Variants of a minibinder against PKHD-type hydroxylase tll1907

The target was PKHD-type hydroxylase tll1907 from Thermosynechococcus vestitus.

Target sequence: MLLQIDRVLTTEELNQLNTLLQAGVFEDGKWTAGIYAKTVKDNQQLVQEGEEYRVASEIVLSALSRNQLFQAYVQPKIIGPLLFSRYEVGMAYGTHTDNALMGSGDQLRRSDVSLTIFLNDPFAYEGGALVLDTSLGEQYFKLPAGSMIVYPSIFLHRVETVSKGVRLVAVAWVQSLIRDPLERELLFELDTVRRSLFEKQGKTVDFDLLCKVYSNLLRKWAEI

Starting binder sequence: MKFKNFTMLYDIFKDFFKRKKEENPGKSPFSIFMEFIEEYGDDLSAEMRRQAFNIYAAKLYEL

Co-folded model of the target and the binder:
């Protein structure tokens, strides 16, 4: 199940992020890839040590924290470190799946959900689509600046070669309170029906029973 | 013709929803969603119908 979320970042936040990324130091993106994925990863990432990364990361994490749709859909427990990736002409990321476990020691976490926030105008570059290999075939994403695609970290995926301009994105992996993607889907669908019922009829006995069902399923399935 | 592209479905639903709201501001989001399924449902796989529901759900958060 895929979800596009528009306007995750405001115009002001996008301007701040682009200024920080222009001032920041980028390094080879292979450092954050697993042993097999690094053989096909050809991009750059903002160094994680420095003021530019710290401020950029705070802006994005704040935006995710206030986004009610993201919170309801993902049910985040732990958002892993942001990657700010840059693809220049000729750069790409070949087909891979992400590591199922990320981090180390007491910071070890699952990668239940992937997110990609597009940071610049899709017309500012050619190529560079995110491509997910789904049961319905390949799905291509080249979203407006400030929009995000959210998806289960189960798909083979790639980034097409950038043939002109520069592609800028923020990427993260999330450990959800709800491990199972089908259980997450059921909770989101139930919440959506509940919201629709409230909009249509207000607080009713049926709405109260839906709230009970939702809360009890959340208690049953959530892993703190 | 089947929808095979999630971004195409997203854009078509978004435009459909905007048009229906402009025509009748009092029409519920759910009624608009049901009209979309009535008009486009034969072109949607079961998975694409679930994706249309998710796009509708996203619209509820914008209201």
């Amino acid at each position: 199940m895929l979800l596009q979320i528009d306007r995750v970042l405001t115009t002001e936040e996008l301007n701040q992020l682009n200024t920080l990324l222009q001032a920041g130091v980028f390094e080879d993106g292979k450092w954050t890839a697993g042993i097999y994925a690094k053989t096909v990863k050809d991009n750059q990432q903002l160094v994680q040590e420095g003021e530019e990364y710290r401020v950029a990361s705070e802006i994005v994490l704040s935006a995710l924290s206030r986004n009610q749709l993201f919170q309801a859909y993902v049910q985040p427990k732990i958002i892993g470190p942001l990657l700010f990736s840059r693809y220049e002409v000729g750069m790409a990321y070949g087909t891979h799946t992400d590591n199922a476990l990320m981090g180390s020691g007491d910071q070890l976490r699952r990668s239940d959900v992937s997110l990609t926030i597009f940071l610049n105008d899709p017309f500012a570059y050619e190529g560079g689509a995110l491509v997910l290999d789904t049961s319905l075939g390949e799905q291509y994403f080249k979203l407006p600046a400030g929009s995000m695609i959210v998806y289960p970290s189960i798909f083979l995926h790639r980034v097409e070669t950038v043939s002109k301009g520069v592609r800028l994105v923020a990427v993260a992996w999330v450990q959800s309170l709800i491990r199972d993607p089908l259980e997450r889907e059921l909770l989101f669908e139930l919440d959506t029906v509940r919201r629709s019922l409230f909009e249509k009829q207000g607080k009713t006995v049926d709405f109260d029973l839906l709230c009970k069902v939702y809360s009890n399923l959340l208690r049953k399935w959530a892993e703190i | 013709m089947k929808f095979k592209n999630f971004t195409m479905l997203y854009d078509i639903f978004k435009d459909f929803f905007k048009r229906k709201k402009e025509e009748n501001p009092g029409k519920s989001p759910f009624s608009i969603f049901m009209e979309f399924i009535e008009e486009y449902g034969d072109d949607l796989s079961a998975e694409m119908r679930r994706q249309a529901f998710n796009i509708y759900a996203a619209k509820l958060y914008e209201l």

All structures and outcomes here were computed, and none was confirmed by experiment.

Under p.Tyr10Arg, p.Phe53Leu and p.Tyr56Leu, the first trial, predicted binding was far worse than for the starting design. In binder helix 1, Tyr10 had contacted target Gln4 and Asp6; in helix 3, Phe53 and Tyr56 had rested against target Thr192. The variant could not be placed reliably. Losing these rings together may have removed too much contact surface, but no single change could be blamed.

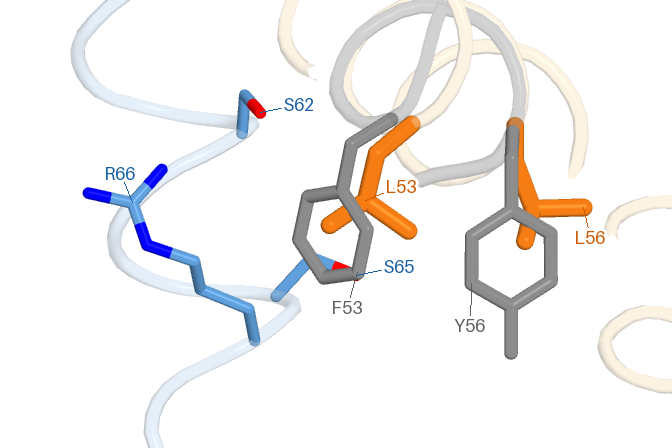
Changes p.Phe53Leu and p.Tyr56Leu, with the old binder laid onto the new pose, old side chains gray, new ones orange, and target Ser62, Ser65 and Arg66 blue. In every panel, a dashed line is a polar contact in that particular model; the discussion ignores those that don't recur across predictions.

With p.Tyr56Leu alone, the starting design remained the better predicted binder. Tyrosine had lain against target Thr192 and hydrogen-bonded to Ser196, whereas leucine made no lasting contact. Shorter and lacking a hydroxyl, it probably could not reach this target helix.

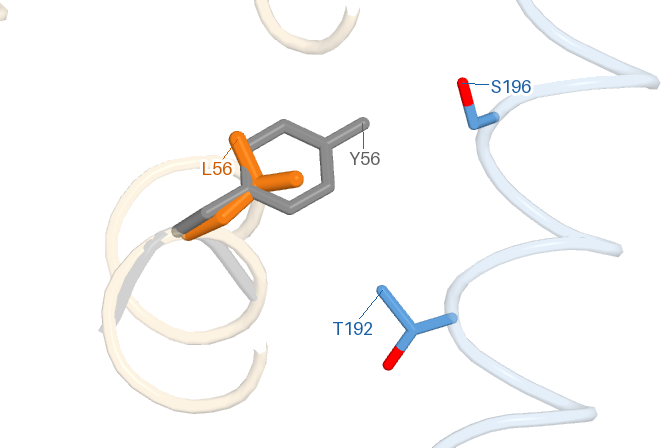
Change p.Tyr56Leu with target Thr192 and Ser196.

All told, the p.Tyr61Met variant was predicted to bind more weakly. Near the end of binder helix 3, methionine still met target Gln68, Leu69 and Arg195, but lost tyrosine's contact with Ala72 and hydrogen bond to Asp191. A flexible chain seemed to fill this space between target helices less well than a ring.

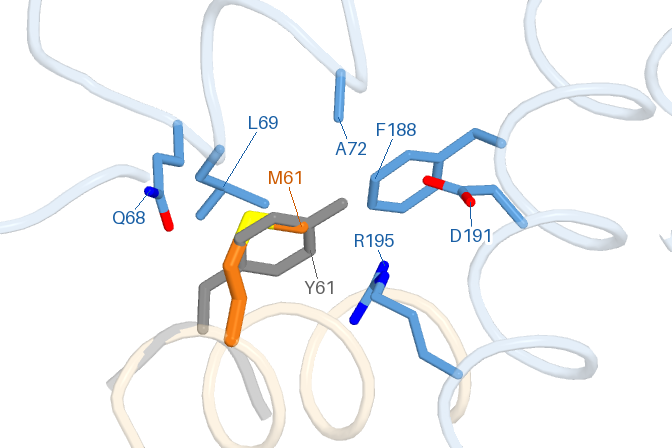
Change p.Tyr61Met among target Gln68, Leu69, Ala72, Asp191 and Arg195.

The short version for p.Met48Ile with p.Tyr61Trp: predicted binding stayed about the same. Isoleucine preserved methionine's contact with target Leu136. Tryptophan kept tyrosine's packing partners, added target Phe188, and hydrogen-bonded to Thr192 instead of Asp191, suggesting that aromatic bulk mattered more than a particular hydrogen bond. Neither change was kept.

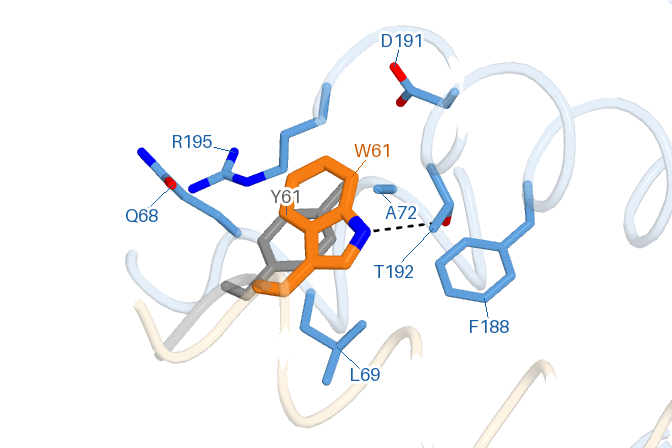
Change p.Tyr61Trp among target Leu69, Ala72, Phe188, Asp191 and Thr192.

The pair p.Phe6Thr and p.Ala58Val was worth a look because it severely impaired predicted binding. In helix 1, binder Phe6 had nestled against target Leu2 and Phe141, while Ala58 in helix 3 had only grazed target Leu69. No dependable pose emerged. Lost hydrophobic contact or crowding by the branched valine could have been responsible.

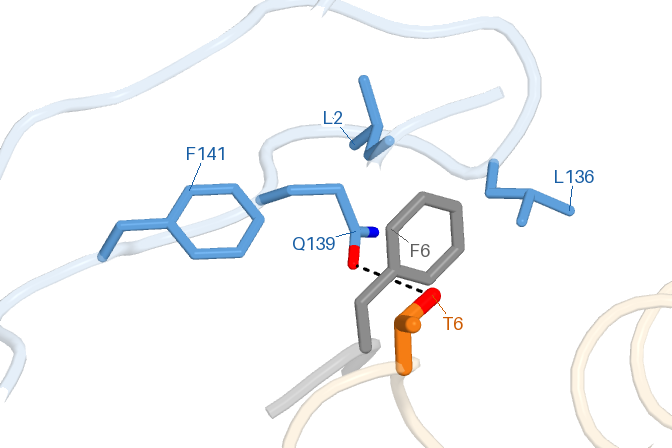
Change p.Phe6Thr with target Leu2, Leu136, Gln139 and Phe141.

Under p.Met48Lys, p.Asn54Glu and p.Ala57Lys, modelled binding was far worse. These helix 3 positions had touched target Leu136, Met1, and Phe188 with Thr192, respectively. The variant's placement was uncertain, but burying charges against such largely nonpolar partners was plausibly costly.

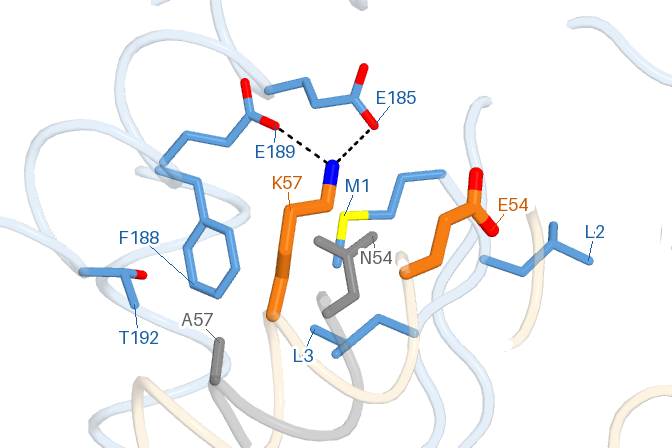
Changes p.Ala57Lys and p.Asn54Glu with target Met1, Glu185, Phe188, Glu189 and Thr192.

With p.Asn54Arg and p.Lys59Tyr in place, the running best was roughly matched in predicted binding. Arginine retained asparagine's contact with target Met1, reached Tyr73 and formed a salt bridge with Glu185. Binder position 59 had no stable partner before or after. Losses elsewhere, including binder Phe6 against target Phe141, may have offset the gains.

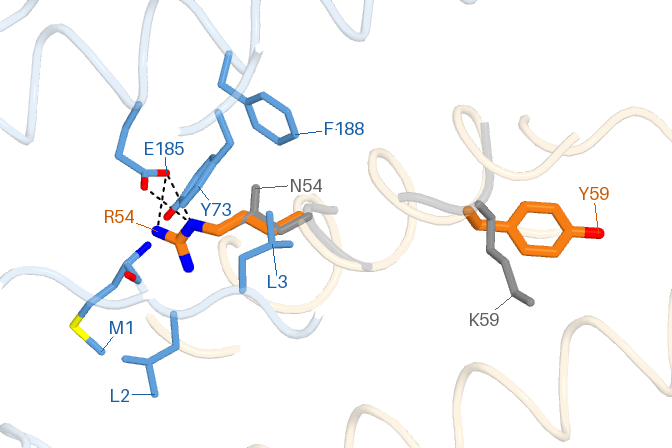
Changes p.Asn54Arg and p.Lys59Tyr with target Met1, Tyr73 and Glu185.

All told, the variant with p.Asn5Tyr and p.Ser45Ile was predicted to bind far more weakly. The original loop residues had only brushed target Gln139 and Leu136, respectively, so their contacts did not explain the result, and the variant had no trustworthy pose. Small polar residues may have helped shape the binder's loops.

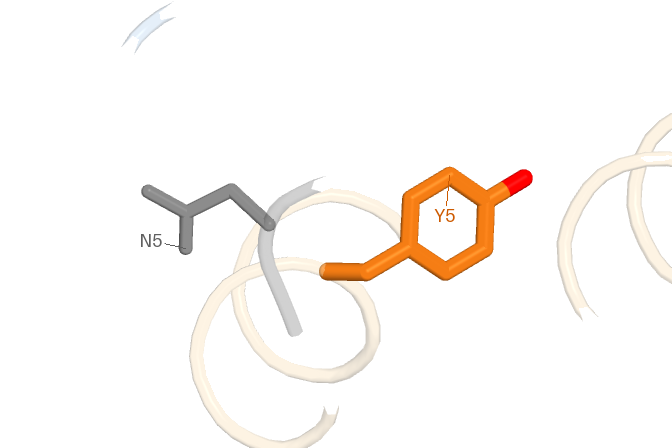
Change p.Asn5Tyr, with the old binder laid onto the new pose and no target residue near enough to draw.

The short version for p.Arg49Lys: likely no change in computed binding. Neither side chain at this helix 3 position engaged the target consistently, and the positive charge was conserved. The starting design was still the running best.

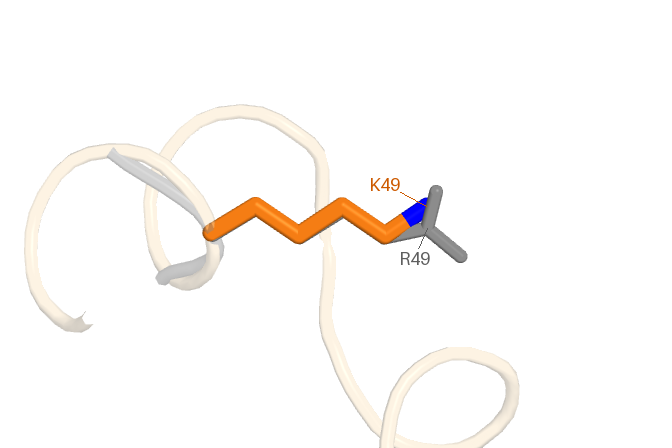
Change p.Arg49Lys, with no target residue near enough to draw.

The combination of p.Met48Leu, p.Asn54Tyr and p.Ala58Gln merited a look because it improved predicted binding, becoming the running best. Leucine maintained the contact with target Leu136, and glutamine leaned more fully on target Leu69 than alanine had. Where asparagine had met only target Met1, tyrosine also reached Tyr73 and Phe188 and hydrogen-bonded to Glu189. A ring tipped with a hydroxyl seemed suited to this partly nonpolar, partly acidic patch, though its effect was not isolated.

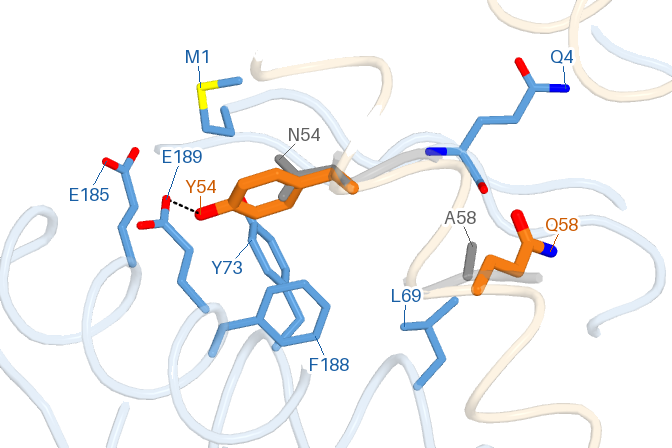
Changes p.Asn54Tyr and p.Ala58Gln with target Met1, Leu69, Tyr73, Phe188 and Glu189.

Under p.Gln58Ala, predicted binding was better again, and this variant became the running best. The restored alanine only skimmed target Gln4 and Leu69, so added contact did not explain the gain; its small size or preference for helices might have. The preceding improvement thus appeared to come from binder Leu48, Tyr54 or both, which were carried forward.

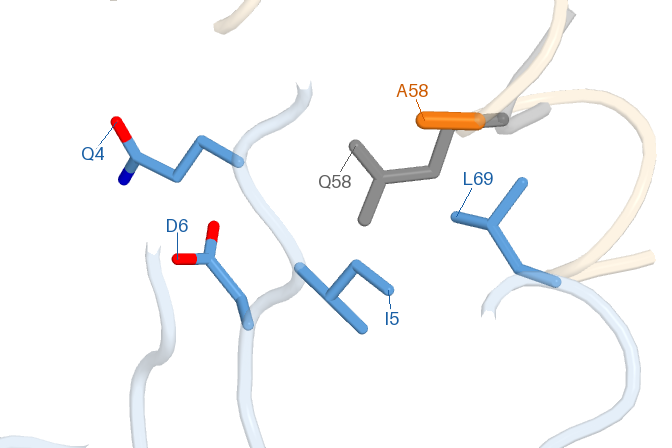
Change p.Gln58Ala with target Gln4, Ile5, Asp6 and Leu69.

Once p.Tyr10His and p.Glu47Leu were made, the running best was about matched in modelled binding and stayed in place. Histidine remained against target Gln4 without tyrosine's hydrogen bond to Asp6. In helix 3, leucine remained against target Leu136 without glutamate's hydrogen bond to Ser135. Neither bond to these target loops appeared essential.

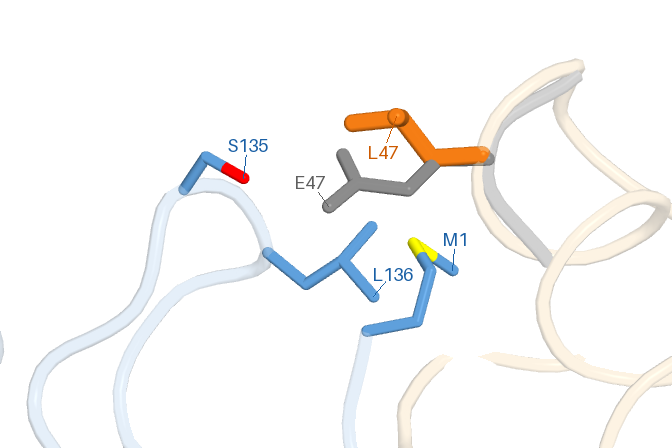
Change p.Glu47Leu with target Met1, Ser135 and Leu136.

All told, the variant with p.Tyr10His alone was predicted to bind much like the running best and was not kept. Histidine hydrogen-bonded to target Gln4 in place of Asp6, suggesting that either polar ring could serve beside this strand.

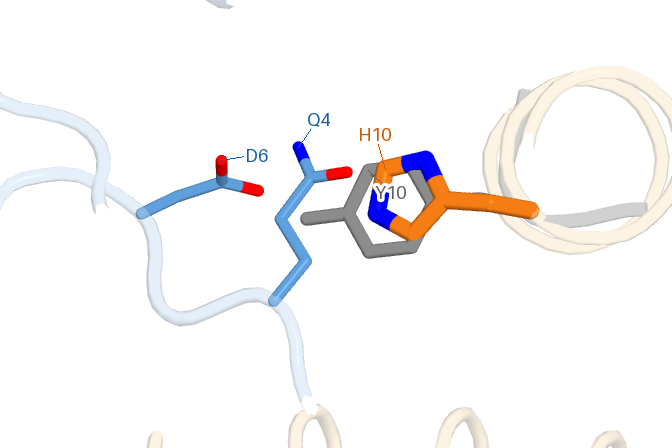
Change p.Tyr10His with target Gln4 and Asp6.

The short version for p.Asn5Ser with p.Pro29Ala: slightly better predicted binding, and a new running best. Serine, like asparagine, hardly reached target Gln139, and alanine in helix 2 touched target Glu199 less than proline had. Elsewhere, binder Leu60 gained contact with target Thr192, and binder Tyr61 with target Phe188. A small shift in seating may have helped, but neither change could be credited alone.

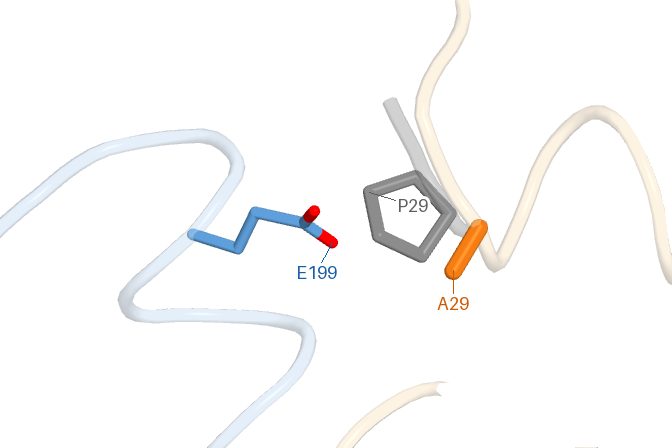
Change p.Pro29Ala with target Glu199.

The set p.Ala29Tyr, p.Arg50Val and p.Ala57Gly was worth a look because it scarcely moved predicted binding. In helix 3, valine kept contact with target Met1 but lost arginine's salt bridges to Glu185 and Glu189, and glycine gave up most of alanine's contact with target Phe188 and Thr192. New backbone hydrogen bonds from binder Tyr29 and Phe30 to target Glu199 may have compensated. The set was not carried forward.

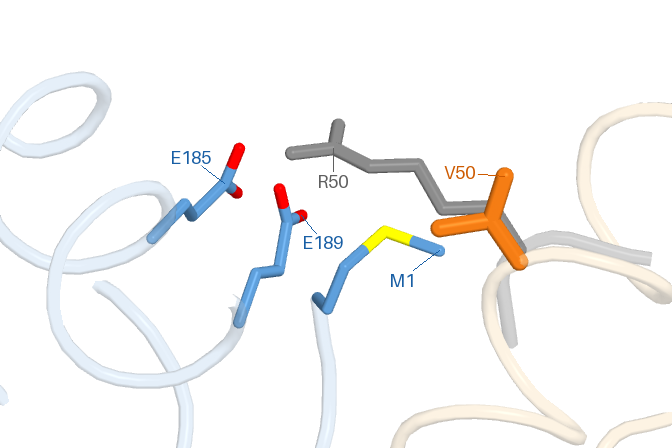
Change p.Arg50Val with target Met1, Glu185 and Glu189.

The best design overall carried p.Asn5Ser, p.Pro29Ala, p.Met48Leu and p.Asn54Tyr. It was predicted to bind far better than the start, with moderate confidence in the modelled interface.

Final binder sequence: MKFKSFTMLYDIFKDFFKRKKEENPGKSAFSIFMEFIEEYGDDLSAELRRQAFYIYAAKLYEL

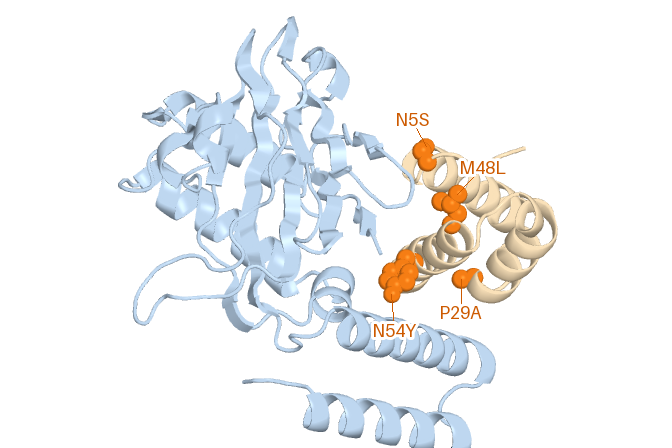
The whole final complex, with the target pale blue, the binder pale orange and side chains that differ from the start as orange spheres.

The predictions favored an aromatic face on binder helix 3: Phe53 and Tyr56 against target Thr192, Tyr54 across target Met1, Tyr73, Phe188 and Glu189, and a large ring at binder position 61 between target Leu69 and Arg195. They also favored alanine at binder position 58 and were consistent with a nonpolar residue at 48 against target Leu136 and a small one at 57. From helix 1, binder Phe6 covered target Leu2 and Phe141, binder Lys14 paired with target Asp6, and position 10 accepted tyrosine or histidine.

The predictions disfavored leucine at binder position 56, methionine at 61 and glutamine at 58. On the less certain evidence of combined changes, they also argued against charging positions 48, 54 and 57 together, removing the ring at 6, or putting bulkier, more hydrophobic residues in the loops at 5 and 45.